Q: A phenylalanine sits on a strand amid the helices and loops of a site on the target, chloroplastic FAD synthetase 1 (RIBF1) from Arabidopsis thaliana. The binder is a nanobody.

Target sequence: AEGLSPVAGGIVALGKFDALHIGHRELAIQAARIGTPYLLSFVGLAEVLGWKPRAPIVAKCDRKRVLSSWASYCGNIAPVEFEIEFASVRHLNPQQFVEKLSRELRVCGVVAGENYRFGYRASGDASELVRLCKDFGISAYIINSVMDKNQVSVNTEEEDSKSKERGQVSSTRVRHALAAGDVRYVTELLGRPHRVISRTRTQDLTSKRGRISLQTSSLLNLPPGNGVYKACSLIVGDKHPISCKVIVDTSNLYIETEEERFHNSDESQEFQLLGIEFG

Starting binder: ELQLVESGGGLVQAGGSLTVSCAASGFTFSDYAMGWSRQAPGKERELVAAITYGGSTYYADTVKGRFTISRDNAKNTLYLQMNSLKPEDTAMYYCAAKEIYWENASDDYDIWGQGTQVTVSG

Co-folded model of the target and the binder:
């Protein structure tokens, strides 16, 4: 029974890690500077809150790849995601949550952003987290928000009005940028090209005149808005990425490539996972 | 099914007033923080006003003193009263709902409406 908490003794980044954007990455980086980095993720939010499920920004099956890519920022230690059922914490007040971190999960420290809110009805904030962690013997580290930067402002001061118009990097900004089809901006917010995963029938992987046709219902995460995307990559199994153009419309996603044959060592499988990177 | 439906948008003269409203269904409205965001053509979406389930309000500097957010939990309705409207207030206005937090971003919302257009002329 003693080994029930895989995060025991670790440094846990706190938050909702739906997009794994550069703000989330910064929390992981700071955790790794202190100790063994974990992300404490919540699952079951939509069910508990009664929301209609919506497409995630990062496909669940792709999350480990994204976190592994952070190893170079984290002292060659990829942060590990620990999932907790939201139902088990939803009604906890701030003290009860910190007690769970200390006594049940046995974490050594936590990292959170300066705007962090937690506990039932958002009753706790970052300063309450610090105070409670002290009371329960957990180190707490509060990190400044990662701000959305102007591309032309390296070592150049912009007018105050422009800088004040930009805010914190957030999952809402990522979703808006995706809906607008602005995949370059999405790359800036995520710190990586956006990858869409499709669960695709093996027979549909056959290119007809250089075009593969997929239904948007086969996608496991949020695609960019309707449009034509010329600088994309198709990823099939462990093969080299294949340069492609992708056309997104409401019902379908079309992938155009000069490669007409796709081989997968598991051709007997009815379905396969495709990766599509935008930008 | 969770829905937010905005209404009340339209064309209004500069200096005028307009109220937009948002009807919510499919969730326990009183347990959610609510907000209004707007997006003008060519601009990024901006949080304009927010209200907690306890009634505390927040406003963007660009609208403070002119806009008032309110909620009627009995009617599951969110309101934005907009006074002294300026042409730069022209935008699509979106209603949004935010779950009880465990979150680092103060303006992350998970439920969005389709928006209502407000156009300020003159």
């Amino acid at each position: 029974a003693e080994g029930l908490s895989p995060v025991a003794g670790g440094i846990v980044a706190l938050g909702k890690f739906d997009a794994l954007h550069i703000g989330h990455r910064e929390l992981a980086i700071q955790a790794a500077r202190i100790g063994t980095p974990y992300l404490l993720s919540f699952v079951g939010l939509a069910e508990v809150l009664g929301w209609k499920p919506r497409a995630p920004i990062v496909a669940k099956c792709d999350r480990k790849r994204v976190l592994s890519s952070w190893a170079s920022y984290c002292g060659n230690i990829a942060p590990v995601e620990f999932e907790i059922e939201f139902a088990s914490v939803r009604h906890l007040n701030p003290q009860q949550f910190v007690e769970k971190l200390s006594r049940e999960l046995r974490v050594c420290g936590v990292v959170a952003g300066e705007n962090y809110r937690f506990g039932y009805r958002a009753s706790g904030d970052a300063s309450e987290l610090v105070r409670l962690c002290k009371d329960f013997g957990i180190s707490a580290y509060i990190i400044n928000s990662v701000m959305d930067k102007n591309q032309v402002s390296v070592n150049t001061e912009e007018e105050d009005s422009k800088s004040k118009e930009r805010g914190q990097v957030s999952s809402t900004r990522v979703r808006h940028a995706l809906a607008a089809g602005d995949v370059r901006y999405v790359t800036e917010l995520l710190g990586r090209p956006h990858r869409v995963i499709s669960r695709t029938r093996t027979q549909d992987l056959t290119s007809k005149r250089g075009r593969i046709s997929l239904q948007t219902s086969s996608l496991l995460n949020l695609p960019p808005g309707n449009g034509v995307y010329k600088a994309c990559s198709l990823i099939v199994g462990d093969k080299h990425p294949i340069s492609c153009k992708v056309i997104v419309d409401t019902s379908n996603l079309y992938i155009e490539t000069e490669e007409e044959r796709f081989h997968n060592s598991d051709e007997s499988q009815e379905f396969q996972l495709l990766g599509i990177e935008f930008g | 099914e969770l829905q937010l439906v905005e209404s009340g948008g339209g064309l209004v003269q500069a200096g005028g007033s307009l109220t937009v409203s948002c009807a919510a269904s499919g969730f326990t409205f009183s347990d959610y923080a609510m907000g209004w965001s707007r997006q003008a053509p060519g601009k990024e979406r901006e949080l304009v006003a927010a209200i907690t389930y306890g009634g505390s309000t927040y406003y963007a500097d660009t609208v403070k003193g002119r806009f008032t957010i309110s909620r009627d939990n009995a009617k599951n309705t969110l309101y934005l009263q907009m006074n002294s409207l300026k042409p730069e207030d022209t935008a699509m206005y979106y209603c949004a709902a935010k779950e009880i937090y465990w979150e680092n971003a103060s303006d992350d919302y998970d439920i969005w409406g389709q928006g209502t257009q407000v156009t300020v002329s003159g």

How are its variants judged?

A: Every structure and outcome here is predicted, and none rests on a binding measurement. Each variant is compared with the incumbent, the best design so far. Replacements are always in the binder, and numbering runs sequentially along each chain, without an antibody scheme.

Q: Is aspartate 110 to glutamate, in the CDR3 loop, better, worse or the same for predicted binding?

A: The starting binder has no reliable pose, so Asp110's partners are unknown. The variant is predicted to be worse. Its pose is also uncertain, leaving no contacts to explain why.

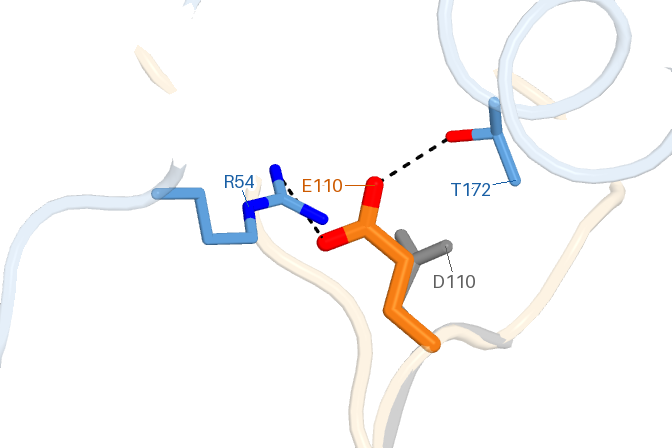
Aspartate 110 to glutamate, with the old binder overlaid on the new pose, the old side chain gray, the new one orange, and target Arg54 and Thr172 blue. The close-ups each come from a single predicted structure, whose polar contacts are dashed; the discussion ignores those that don't recur across predictions.

Q: What's the likely effect of alanine 105 to histidine, also in CDR3?

A: Ala105 has no dependable contacts either. A loss in binding is expected, and the placement stays too doubtful to suggest a cause.

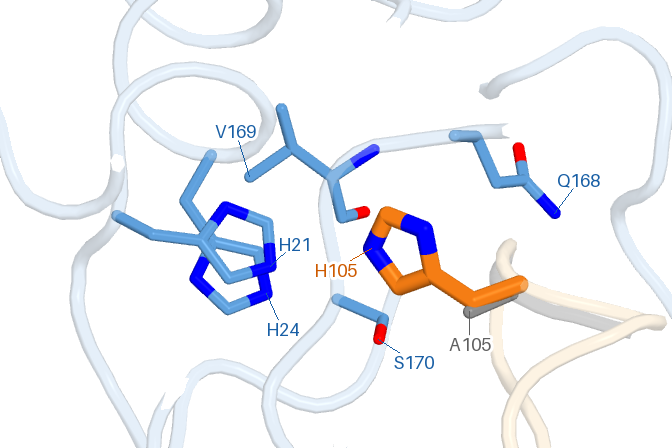
Alanine 105 to histidine, with target His21, His24 and Gln168.

Q: Does alanine 105 to tyrosine tighten or loosen the modelled complex?

A: It loosens it in the model. The binder still has no settled position, so the reason is unclear.

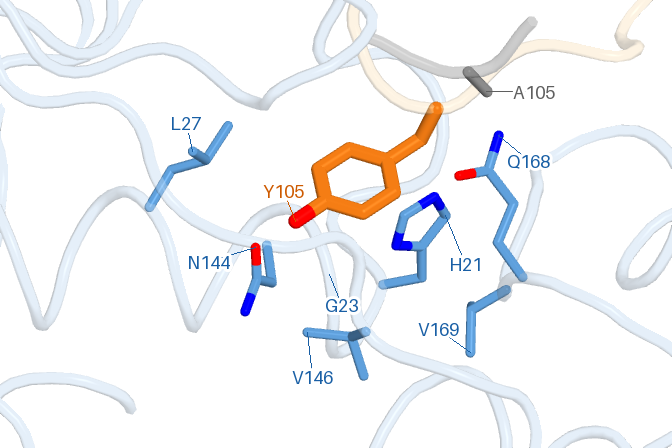
Alanine 105 to tyrosine, with target His21, Leu27 and Val169.

Q: Which direction does predicted binding move with alanine 105 to leucine?

A: Predicted binding moves upward, and this becomes the incumbent. Leu105 rests against target Arg117 and forms a backbone-to-backbone hydrogen bond with Asn115. A flexible aliphatic side chain may suit the arginine's hydrocarbon stretch better than a methyl group or a rigid ring.

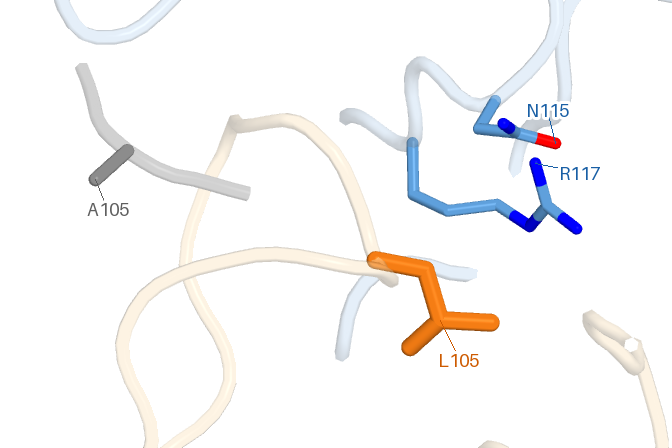
Alanine 105 to leucine, the old binder overlaid on the new pose, with target Asn115 and Arg117.

Q: Is tryptophan 102 to tyrosine with aspartate 107 to leucine, both in CDR3, better, worse or the same?

A: Trp102 occupies a pocket of target Phe42, Phe86, Val89, Arg90, Phe97, Phe118 and Gly119, hydrogen-bonding to the glycine's backbone. Asp107 touches target Ser170 and hydrogen-bonds to the Ser171 backbone. The pair is predicted to be far worse. No trustworthy pose remains, and neither replacement can be blamed alone.

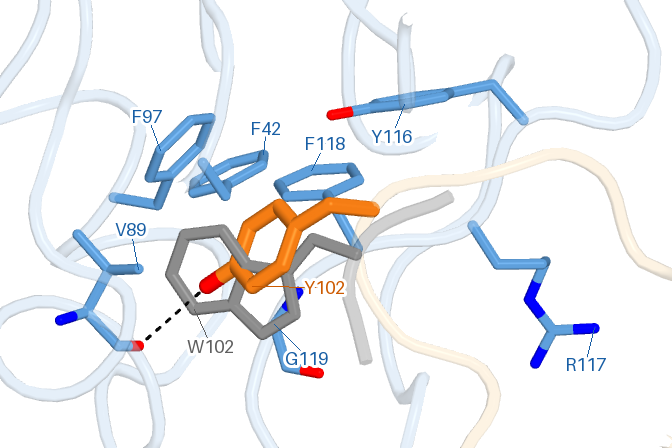
Tryptophan 102 to tyrosine, with target Phe42, Phe97 and Phe118.

Q: What's the likely effect of aspartate 107 to serine?

A: This changes only the residue against target Ser170 and Ser171. A large loss in binding is predicted, and the pose becomes uncertain. Serine may lack the reach or charge to engage the helix beginning at Ser171.

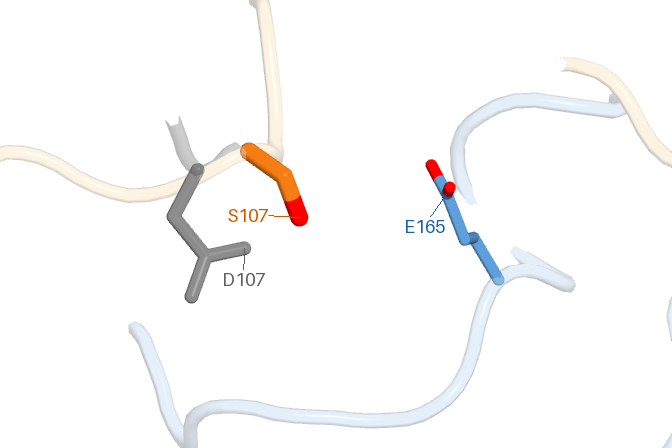
Aspartate 107 to serine, the old binder overlaid on the new pose, with target Glu165.

Q: Does tryptophan 102 to threonine, at that phenylalanine-lined pocket, tighten or loosen the modelled complex?

A: It probably loosens it in the model. Thr102 touches target Phe42 and Tyr116, hydrogen-bonding to the latter, but seems too small to fill the pocket. Binder Asp108 also loses its salt bridge to target Lys16.

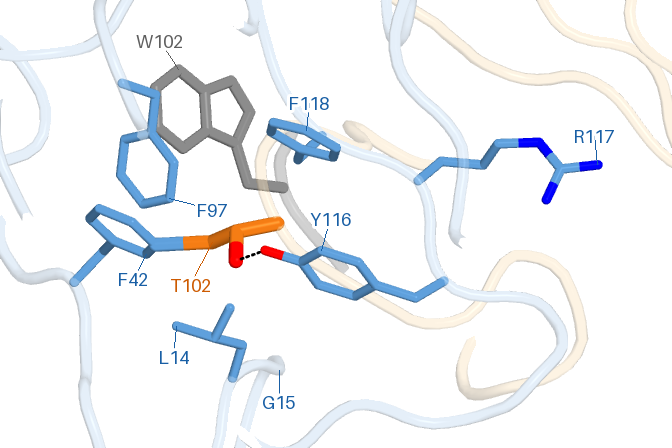
Tryptophan 102 to threonine, with target Phe42, Phe97 and Tyr116.

Q: Which way does predicted binding move with glutamate 99 to tyrosine plus tyrosine 109 to tryptophan, both in CDR3?

A: Glu99 lies against target Leu49, while Tyr109 only grazes target Thr172. Predicted binding moves upward, and both replacements join Leu105 in the incumbent. Tyr99 contacts target Leu49, Trp51 and Phe86 and hydrogen-bonds to Arg90, and Trp109 makes a backbone hydrogen bond to Thr172. Binder Asp107 gains hydrogen bonds to target His21 and His24. A ring plausibly suits the greasy patch around position 99, though the credit cannot be divided.

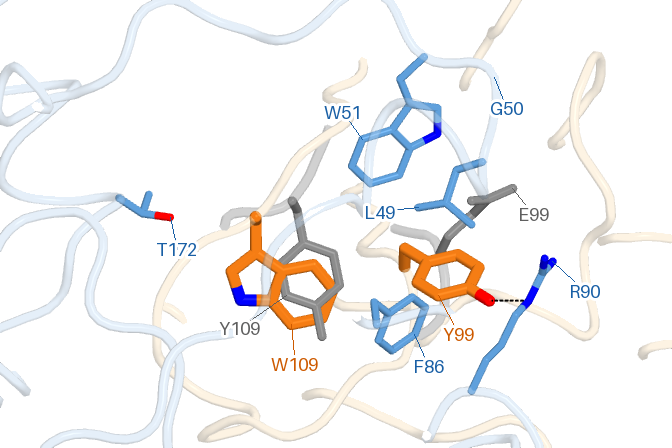
Glutamate 99 to tyrosine and tyrosine 109 to tryptophan, with target Leu49, Trp51, Phe86, Arg90 and Thr172.

Q: Is tyrosine 99 to glutamate with asparagine 104 to tryptophan better, worse or the same?

A: Tyr99 holds the patch just described, and Asn104, further along CDR3, leans on target Asn115. The prediction is far worse. Without a credible pose, the cost of removing one ring cannot be told from that of adding another.

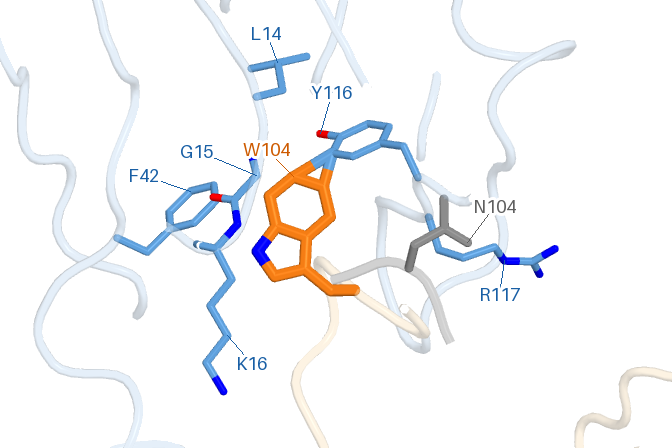
Asparagine 104 to tryptophan, the old binder overlaid on the new pose, with target Lys16, Phe42 and Tyr116.

Q: What's the likely effect of isoleucine 100 to lysine, in CDR3?

A: Ile100 sits against target Arg121 and Ala122. A large loss in binding is expected. Lys100 keeps Ala122 but trades Arg121 for target Arg117, and binder Ser56 loses its hydrogen bond to Arg117. A positive charge is probably unwelcome among these arginines.

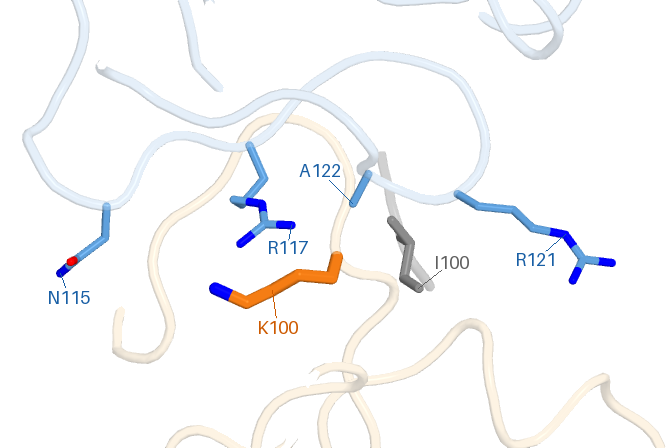
Isoleucine 100 to lysine, with target Arg117, Arg121 and Ala122.

Q: Does tyrosine 99 to glutamate with leucine 105 to glutamate tighten or loosen the modelled complex?

A: Tyr99 covers the target's Leu49 patch, and Leu105 meets target Asn115 and Arg117. The modelled complex loosens greatly, and the pose shifts. Glu99 keeps Leu49 and forms a salt bridge with target Arg90, while Glu105 hydrogen-bonds to target His21, His24 and the Ser171 backbone. These polar links apparently cannot repay the lost packing, though neither replacement is isolated.

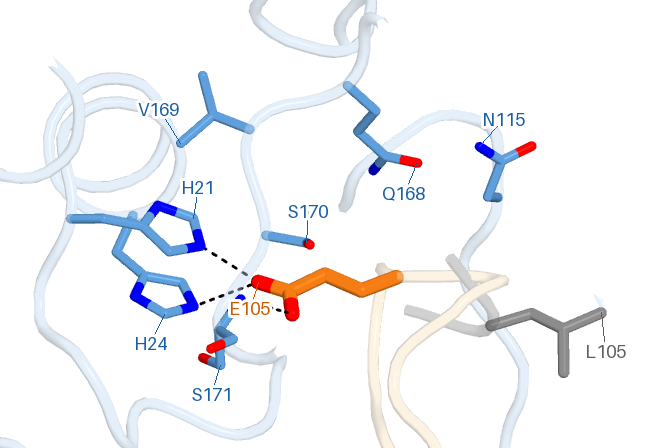
Leucine 105 to glutamate, with target His21, His24, Ser170 and Ser171.

Q: Which direction does predicted binding move with isoleucine 100 to tryptophan?

A: Ile100 still meets target Arg121 and Ala122 in the incumbent. Computed binding moves upward, so the replacement is kept. Trp100 spans target Phe86, Arg90, Tyr120 and Arg121, and binder Tyr101 gains contact with target Phe42, although binder Tyr99 leaves Phe86. A broad, uncharged ring likely suits these aromatics and arginines better than isoleucine or lysine does.

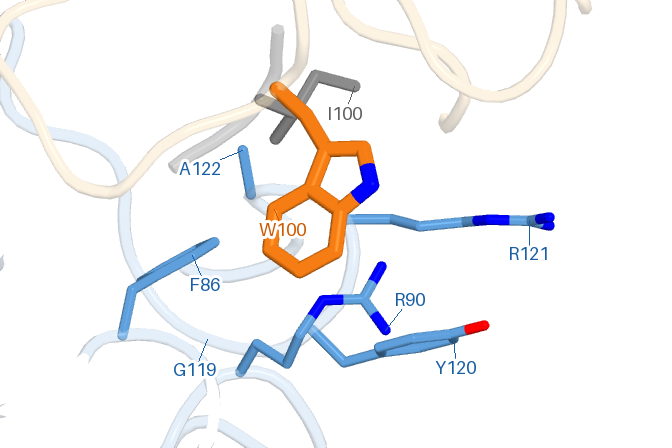
Isoleucine 100 to tryptophan, with target Phe86, Arg90, Tyr120 and Arg121.

Q: Is tryptophan 102 to valine better, worse or the same?

A: Trp102 fills its pocket and hydrogen-bonds to the backbone of target Gly119. The variant is predicted to be far worse. Val102 touches target Phe42 and Tyr116 and pairs backbones with Arg117. Like threonine, it probably leaves much of the pocket empty.

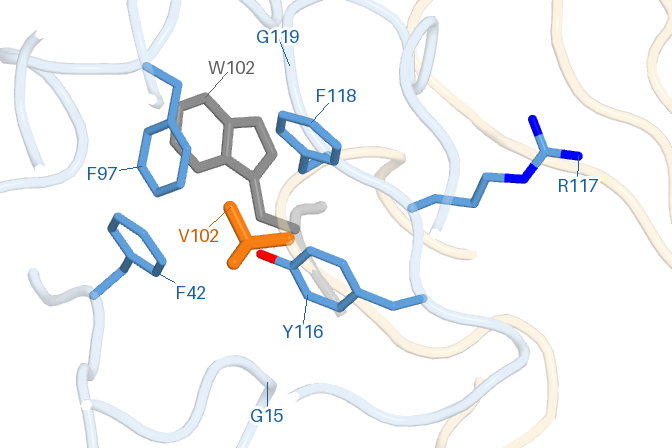
Tryptophan 102 to valine, with target Phe42, Tyr116 and Arg117.

Q: What's the likely effect of tryptophan 102 to histidine, in that same pocket?

A: A slight gain in binding is predicted, making this the incumbent. His102 keeps the tryptophan's partners except target Arg90, and hydrogen-bonds to the backbones of both Val89 and Gly119. Binder Tyr99 regains target Phe86. The smaller ring may preserve enough packing while its nitrogens satisfy the pocket's backbone groups.

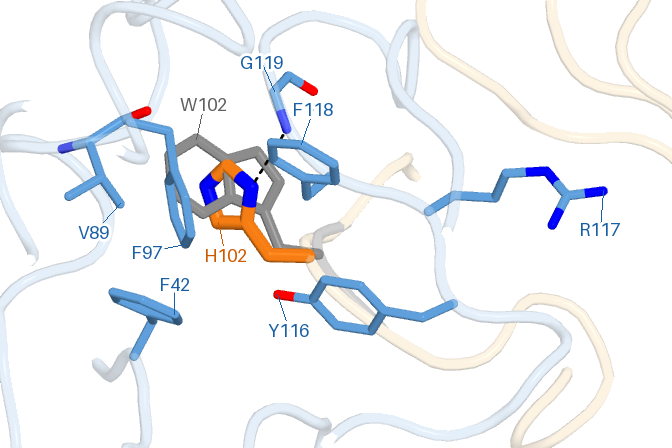
Tryptophan 102 to histidine, with target Phe42, Val89, Phe97 and Gly119.

Q: Which design ranks best overall?

A: The one carrying Tyr99, Trp100, His102, Leu105 and Trp109. It is predicted to be far better than the start, with a confidently modelled interface.

Final binder: ELQLVESGGGLVQAGGSLTVSCAASGFTFSDYAMGWSRQAPGKERELVAAITYGGSTYYADTVKGRFTISRDNAKNTLYLQMNSLKPEDTAMYYCAAKYWYHENLSDDWDIWGQGTQVTVSG

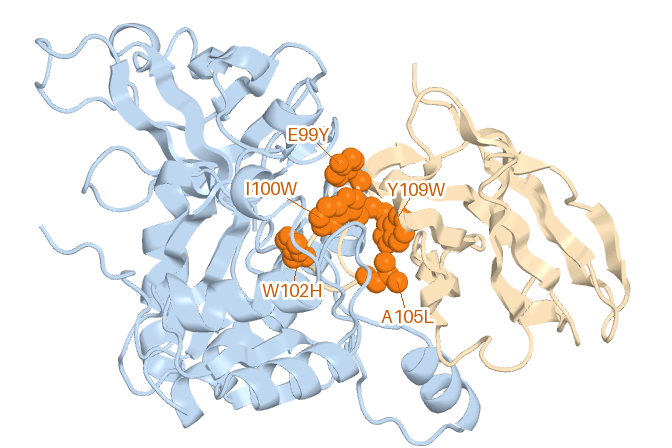
The whole final complex, with the target pale blue, the binder pale orange and side chains that differ from the start as orange spheres.

Q: What does this target want from a binder?

A: The predictions favor an interface carried by CDR3. At binder position 102, they favor a hydrogen-bonding ring, histidine slightly ahead of tryptophan, in the pocket around target Phe42. Position 100 does best with a broad aromatic against target Arg90 and Arg121, and 105 with leucine beside target Arg117. Tyr99 and Trp109 are favored as a pair.

On the polar side, the models favor keeping Asp107, which hydrogen-bonds to target His21, His24 and Ser171. Binder Asp108 forms salt bridges with target Lys16, Arg54 and Arg175, and binder Asp110 with Arg54.

They disfavor small branched residues at 102, lysine at 100, serine at 107 and, in the starting design, histidine or tyrosine at 105 and glutamate at 110. Tyr102, Leu107, Trp104, Glu105 and a return to Glu99 appear only in losing pairs, so their individual costs remain uncertain.